The target was a DUF1883 domain-containing protein from Enterobacterales: MTYTHQKIHLNTGDTVVIQSTHQCCAFLLCDADHASFLSGCEFAHSGFSGPIRSTPIQLRAPCTGMWNILLMFDNDQNDIKYSLSVV

The starting binder was this nanobody, numbered sequentially along its chain: QVQLVESGGGLVQAGGSLRLSCTASGRTSNIINMAWFRQAPGKERDRVSAINVGGTETWYHDSVKGRFTISRDNAKNTVYLQMNSLKPEDTAVYYCAAQVLNFSSPNPLSRYWGQGTQVTVSS

The predicted pose of the binder on its target:
Amino acid sequence: MTYTHQKIHLNTGDTVVIQSTHQCCAFLLCDADHASFLSGCEFAHSGFSGPIRSTPIQLRAPCTGMWNILLMFDNDQNDIKYSLSVV
Amino acid sequence: QVQLVESGGGLVQAGGSLRLSCTASGRTSNIINMAWFRQAPGKERDRVSAINVGGTETWYHDSVKGRFTISRDNAKNTVYLQMNSLKPEDTAVYYCAAQVLNFSSPNPLSRYWGQGTQVTVSS
């Protein structure tokens, strides 16, 4: 598995907190940017945490609505565990 | 690090069908999605369709929806584009692309291209 995709409703200022056993990176995307990602194009984001080993990853929603979270892992890894919560 | 080879192009009459294939080789384990683009003479390269590595999400340009279907065979690292009801406006060089994740870079996504396969639709 190279990435996960979750669609979640967030209110302005909500923070998505991600903890992972393995190095990952994460994107927070509106629907239009998610479509650009899927089409193979360059895409914008509303939040990004680069490939880092330190957790928790925190992504803040800039406005209320439905948000797409992409969480990406290096494909060489087994037994990846992660959690996603909103605070 | 990733090589992409397209095949299946050719000459076809309007209303006909073609199936394009794109096979990936090299370091394919970090491919996250694959896509088809096309470039008609005198125009810029434009998006056609894409599919993620899990096959769970697909994307189609409005001009091809209902006529083109993207699919993949993970065992062969191959993506297909089934093109039905072809029109002269579909005439272009079709390019395969792959987005690849590289955790050694602060910009972790990069894109690789095939050399293209010609599709010509005659009226």

All structures and binding outcomes here were computed predictions, not measurements.

The first mutant was R27->S/N52->D. The binder's R27, in CDR1, had no stable contact, while N52, in CDR2, hydrogen-bonded to target Y3 and lay against it. Relative to the starting design, predicted binding persisted about unchanged. S27 made no lasting contact either, and D52 stayed against Y3 without the hydrogen bond, suggesting that this bond mattered little. The starting design remained the running best.

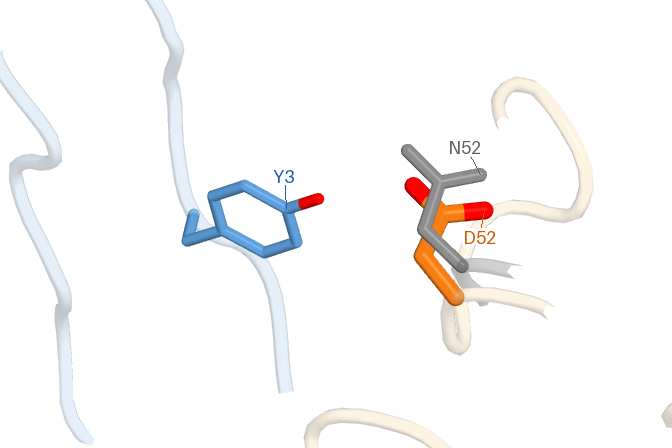
N52->D beside target Y3, with the old side chain gray, the new one orange and target residues blue. Here and below, any dashes link polar atoms that lie close in one sampled model; the text counts only contacts that most of the models share.

A50->D/F103->Y changed a CDR2 alanine touching target S39 and a CDR3 phenylalanine nestled among target Q23, C24, C25, P51, F73 and D74. The mutant was predicted to be strongly affinity-lowering. No reliable pose emerged. Burying a carboxylate or crowding in a hydroxyl could each have been costly, but the two effects could not be separated.

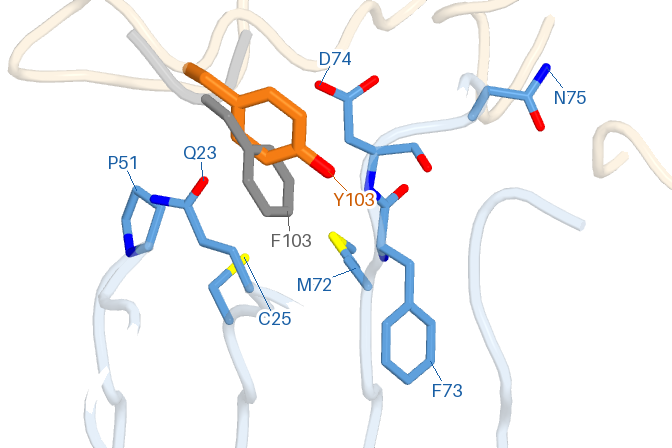
F103->Y laid onto the earlier pose, among target Q23, C25, P51, F73 and D74.

S104->G removed a CDR3 side chain that had no steady partner. The predicted outcome, compared with the running best, was a gain, and the mutation was carried forward. G104 only grazed target P51, but the binder shifted. Its R27 formed a salt bridge with target D74, I32 reached target F43, and N33 hydrogen-bonded to the backbone of target C41. In exchange, R47 lost its hydrogen bond to target S39, A50 left that serine, and N52 lost its bond to target Y3. Glycine's backbone freedom probably allowed the new fit.

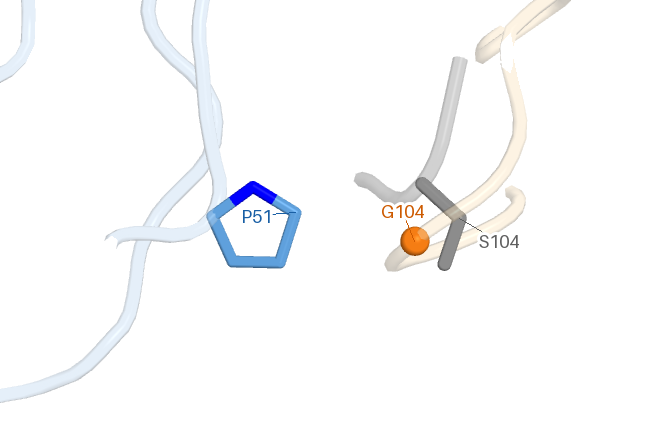
S104->G near target P51, with the old binder laid onto the new pose.

I32->L altered a CDR1 residue resting on target F37, F43 and M72. With leucine swapped in, the nanobody ended up a weaker predicted binder. L32 kept target F43 and M72 but lost F37. Elsewhere, the R27 salt bridge disappeared, and binder L101 traded target C25 for M72. Because the two side chains are similarly hydrophobic, this patch seemed sensitive to where they branch.

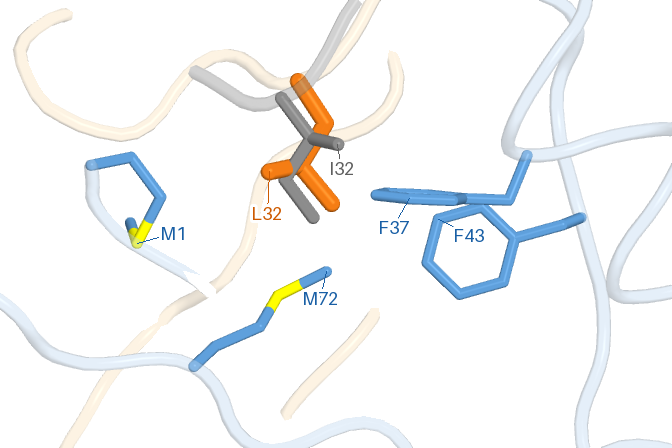
I32->L with target M1, F37, F43 and M72.

I32->L/L109->M paired that mutation with one in CDR3, where L109 lay against target F27 and F43. Relative to the running best, modelled binding deteriorated sharply. L32 now held only target M72, and the R27 salt bridge was again absent, although M109 kept both aromatic partners. The drop exceeded that of I32->L alone, so the more flexible methionine probably added a cost.

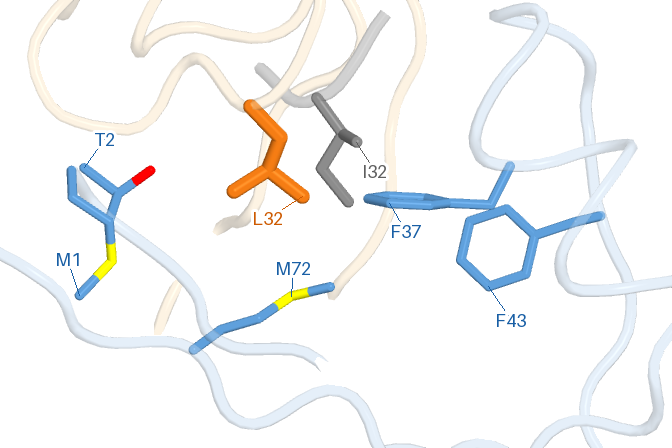
I32->L in the double mutant, with target M1, T2, F37, F43 and M72.

T56->G trimmed a CDR2 residue with no persistent target contact. This mutant was computed to lower affinity greatly. G56 made no steady contact either, but binder R47 and A50 returned to target S39, and the contacts that R27, I32 and N33 had gained with S104->G vanished. Threonine may have supported the loop shape behind that arrangement.

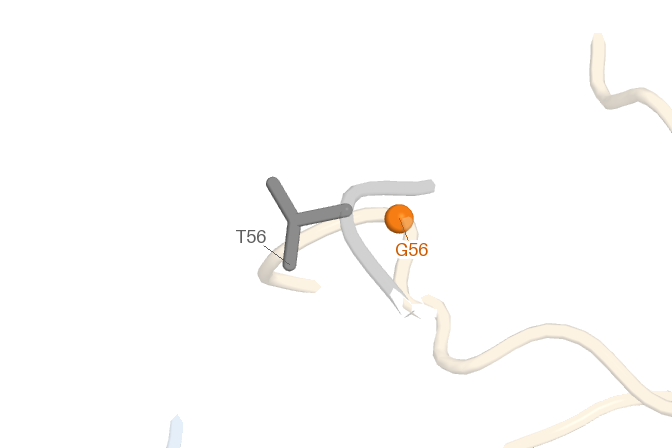
T56->G, with the old binder laid onto the new pose and no target residue near enough to draw.

I32->E put a charge where isoleucine met target F37, F43 and M72. Against the running best, the predicted outcome was a heavy loss. The binder could not be placed with confidence. A carboxylate in this nonpolar patch would probably give up water without finding polar partners to replace it.

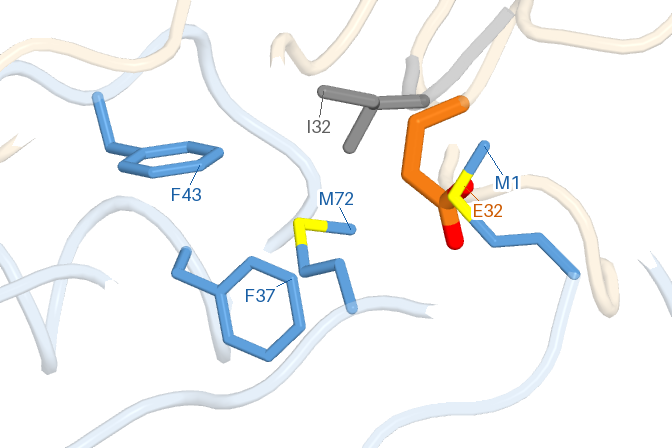
I32->E laid onto the earlier pose, beside target M1, F37, F43 and M72.

G55->N/L109->M changed a CDR2 glycine with no stable contact and the leucine lying on target F27 and F43. Swapping in both left a much weaker predicted binder. N55 hydrogen-bonded to target Y3 and M109 retained both rings, but binder I32 lost target F43, while N33 lost its bond to target C41 and A50 its contact there. Those losses may have outweighed the new bond, though neither mutation could be blamed alone.

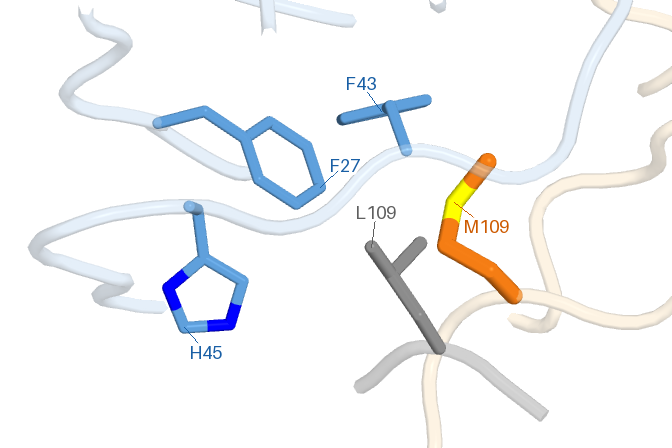
L109->M with target F27, F43 and H45.

A50->S added a hydroxyl to the alanine that, in the running best, touched target C41. Predicted binding deteriorated. S50 hydrogen-bonded to the backbone of target G40 and binder L101 reached target M72, but the salt bridge from R27 to target D74 was lost. The new hydrogen bond perhaps failed to repay the cost of taking a hydroxyl out of water.

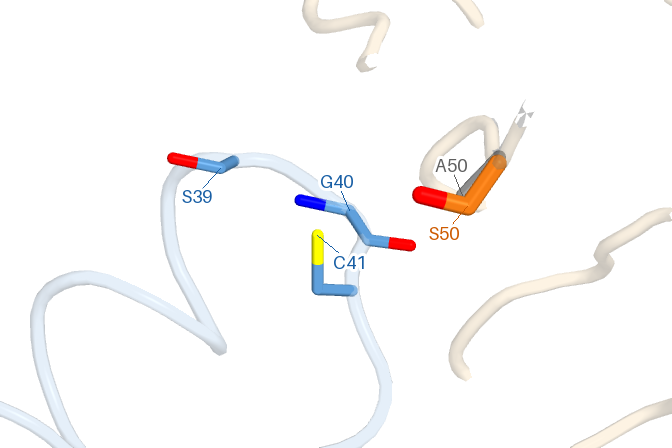
A50->S beside target S39, G40 and C41.

S29->R/A50->L enlarged a CDR1 serine that brushed target M1 and D74, along with the alanine against target C41. The pair was predicted to be severely affinity-lowering. There was no trustworthy pose to inspect. Leucine may have been too bulky so near the target's backbone, although the arginine could also have contributed.

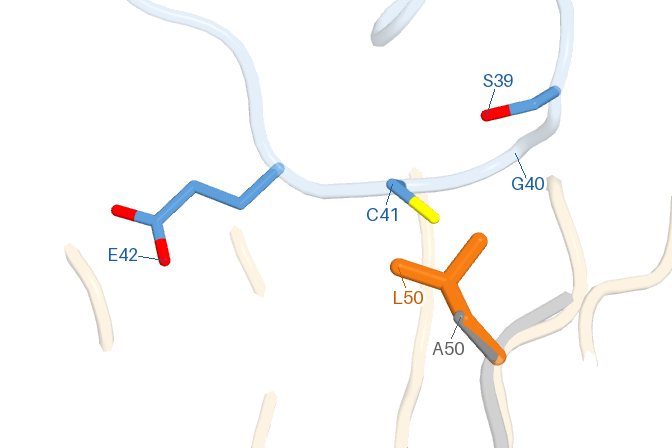
A50->L laid onto the earlier pose, with target S39, G40, C41 and E42.

F103->H replaced the ring seated among target Q23, C24, C25, P51, F73 and D74. The computed outcome, set against the running best, was a large loss. H103 hydrogen-bonded to target D74 but gave up the broad packing. The pose shifted, breaking the binder's links from R27 to target D74, I32 to target F43, and N33 to target C41. The smaller, more polar ring apparently could not anchor CDR3 as phenylalanine had.

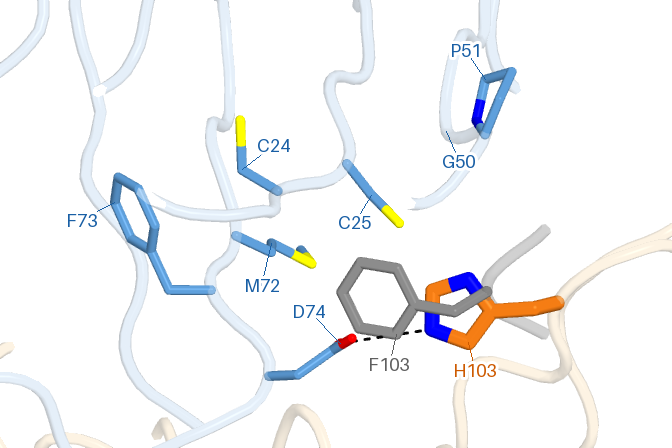
F103->H among target C24, C25, P51, F73 and D74.

A50->P/L101->E changed the alanine on target C41 and a CDR3 leucine touching target M1, C25 and F27. With these swapped in, the nanobody was expected to bind far more weakly. No dependable complex was found. Proline could have distorted the binder's backbone, glutamate could have been a poor match for leucine's hydrophobic neighbours, or both.

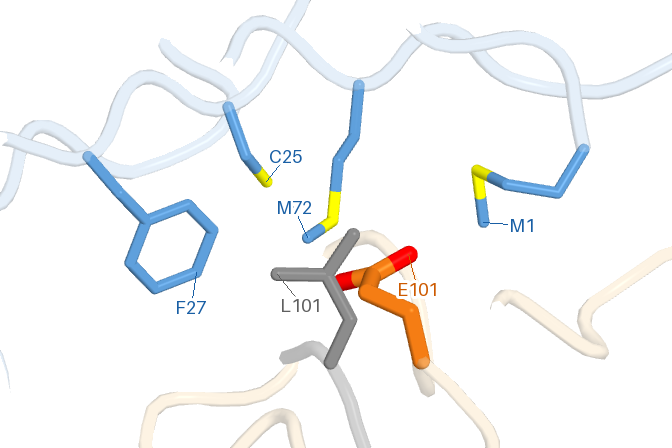
L101->E with target M1, C25, F27 and M72.

R111->T replaced the CDR3 arginine that formed a salt bridge with target E42. Relative to the running best, predicted binding fell steeply. The mutant's placement was uncertain, but a short, neutral threonine cannot form that charge pair, which suggested that the pair was important.

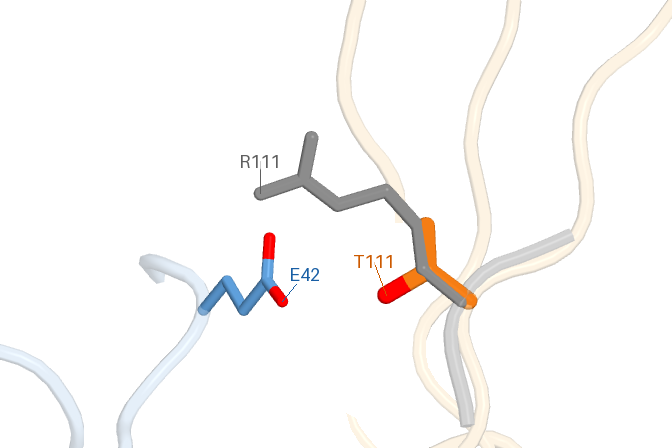
R111->T laid onto the earlier pose, beside target E42.

M34->V/G55->N altered one residue in CDR1 and one in CDR2, neither in steady contact with the target. The mutant was predicted to be affinity-enhancing and became the running best. V34 lightly touched target G40, and N55 hydrogen-bonded to the backbone of target L38. Binder N30 gained a hydrogen bond to target D74, N52 gained one to the backbone of target F37, and A50 reached target G40, while E57 left target S39.

A closer fit along the target's helix and adjoining loop probably helped, but neither mutation was tested alone. G55->N had fared badly alongside L109->M, so its partner mutation evidently mattered.

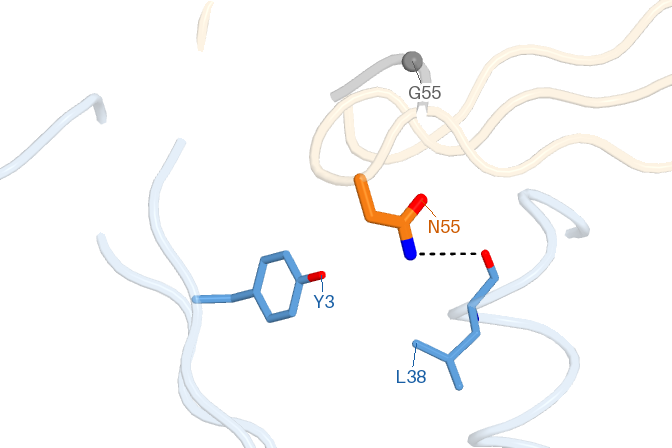
G55->N near target Y3 and L38, with the old binder laid onto the new pose.

I32->L/N33->I changed two CDR1 neighbours. I32 now touched target M1, F37, F43 and M72, while N33 lay on target G40 and bonded to the backbone of C41. Compared with the new running best, the predicted outcome was a major loss. L32 kept only target M1 and M72, I33 met target F37, and binder A50 slipped from target G40 and C41 to S39. Isoleucine's side chain cannot hydrogen-bond, which may have compounded the cost already seen for I32->L.

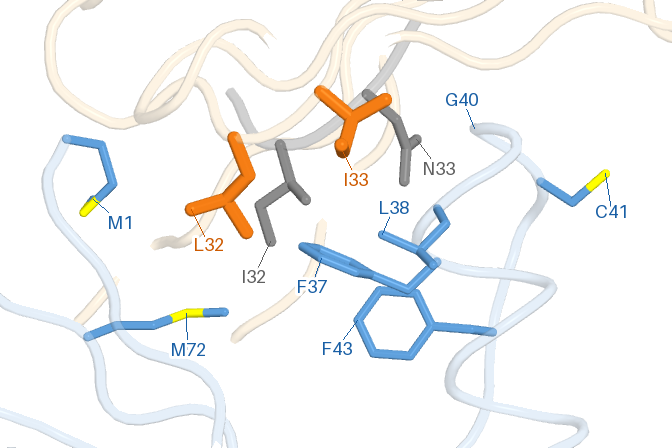
I32->L/N33->I with target M1, F37, G40, C41, F43 and M72.

N107->D/L109->M changed a CDR3 asparagine without a regular partner and the leucine against target F27 and F43. The swap left a far weaker binder in the prediction. No convincing pose was available to explain why. Every mutant containing L109->M had done poorly, casting suspicion on methionine, although the added charge might also have hurt.

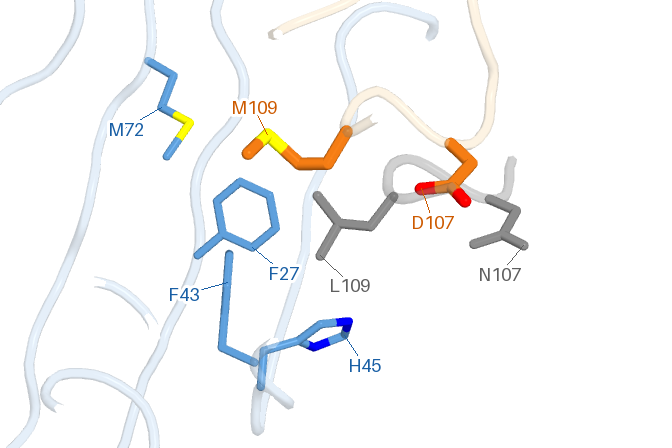
N107->D/L109->M with target F27, F43, H45 and M72.

N33->F/V34->Q replaced the asparagine that touched target G40 and bonded to C41, and the valine that skimmed G40. Relative to the running best, modelled binding worsened greatly. The complex could not be modelled reliably. Phenylalanine would remove the hydrogen bond and might crowd the target loop, while glutamine might disturb the binder's own packing.

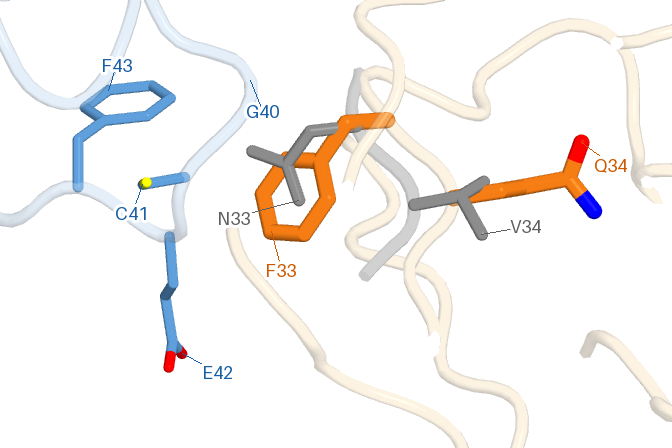
N33->F/V34->Q with target G40, C41, E42 and F43.

The best design overall carried M34->V/G55->N/S104->G: QVQLVESGGGLVQAGGSLRLSCTASGRTSNIINVAWFRQAPGKERDRVSAINVGNTETWYHDSVKGRFTISRDNAKNTVYLQMNSLKPEDTAVYYCAAQVLNFGSPNPLSRYWGQGTQVTVSS

It was predicted to bind far better than the starting nanobody, with moderate confidence in the modelled interface.

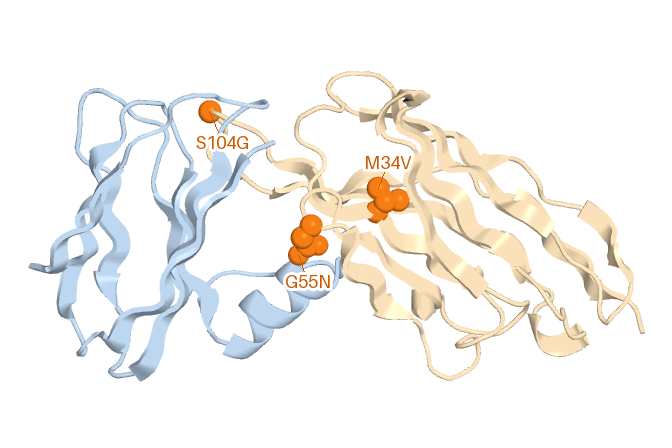
The final complex, with the target pale blue, the binder pale orange and the side chains that differ from the start as orange spheres.

For this target, the predictions favored well-fitted hydrophobic side chains at the heart of the interface. The binder's F103 filled the site around target C25, P51 and F73, and its beta-branched I32 met target M1, F37, F43 and M72. L101 covered target M1, C25, F27 and M72, while L109 lay on target F27 and F43. Binder P108 also touched target F27 and F48, but was never varied.

Around that core, the predictions favored arginines at binder positions 111 and 27, facing target E42 and D74, with more direct evidence for R111. They also favored asparagines at 33, 52 and 55 bonding to the target's backbone, a small alanine at 50 against target G40 and C41, and glycine at 104. The support for V34 and N55 applied only to the pair.

The predictions argued against charged or more polar side chains in the hydrophobic sites, leucine at 32, serine at 50, glycine at 56 and loss of the arginine at 111. Less certainly, because they came only in double mutants, they disfavored methionine at 109, nonpolar replacements at 33, and aspartate, leucine or proline at 50. A new hydrogen bond did not by itself improve predicted binding when established contacts were lost along with it.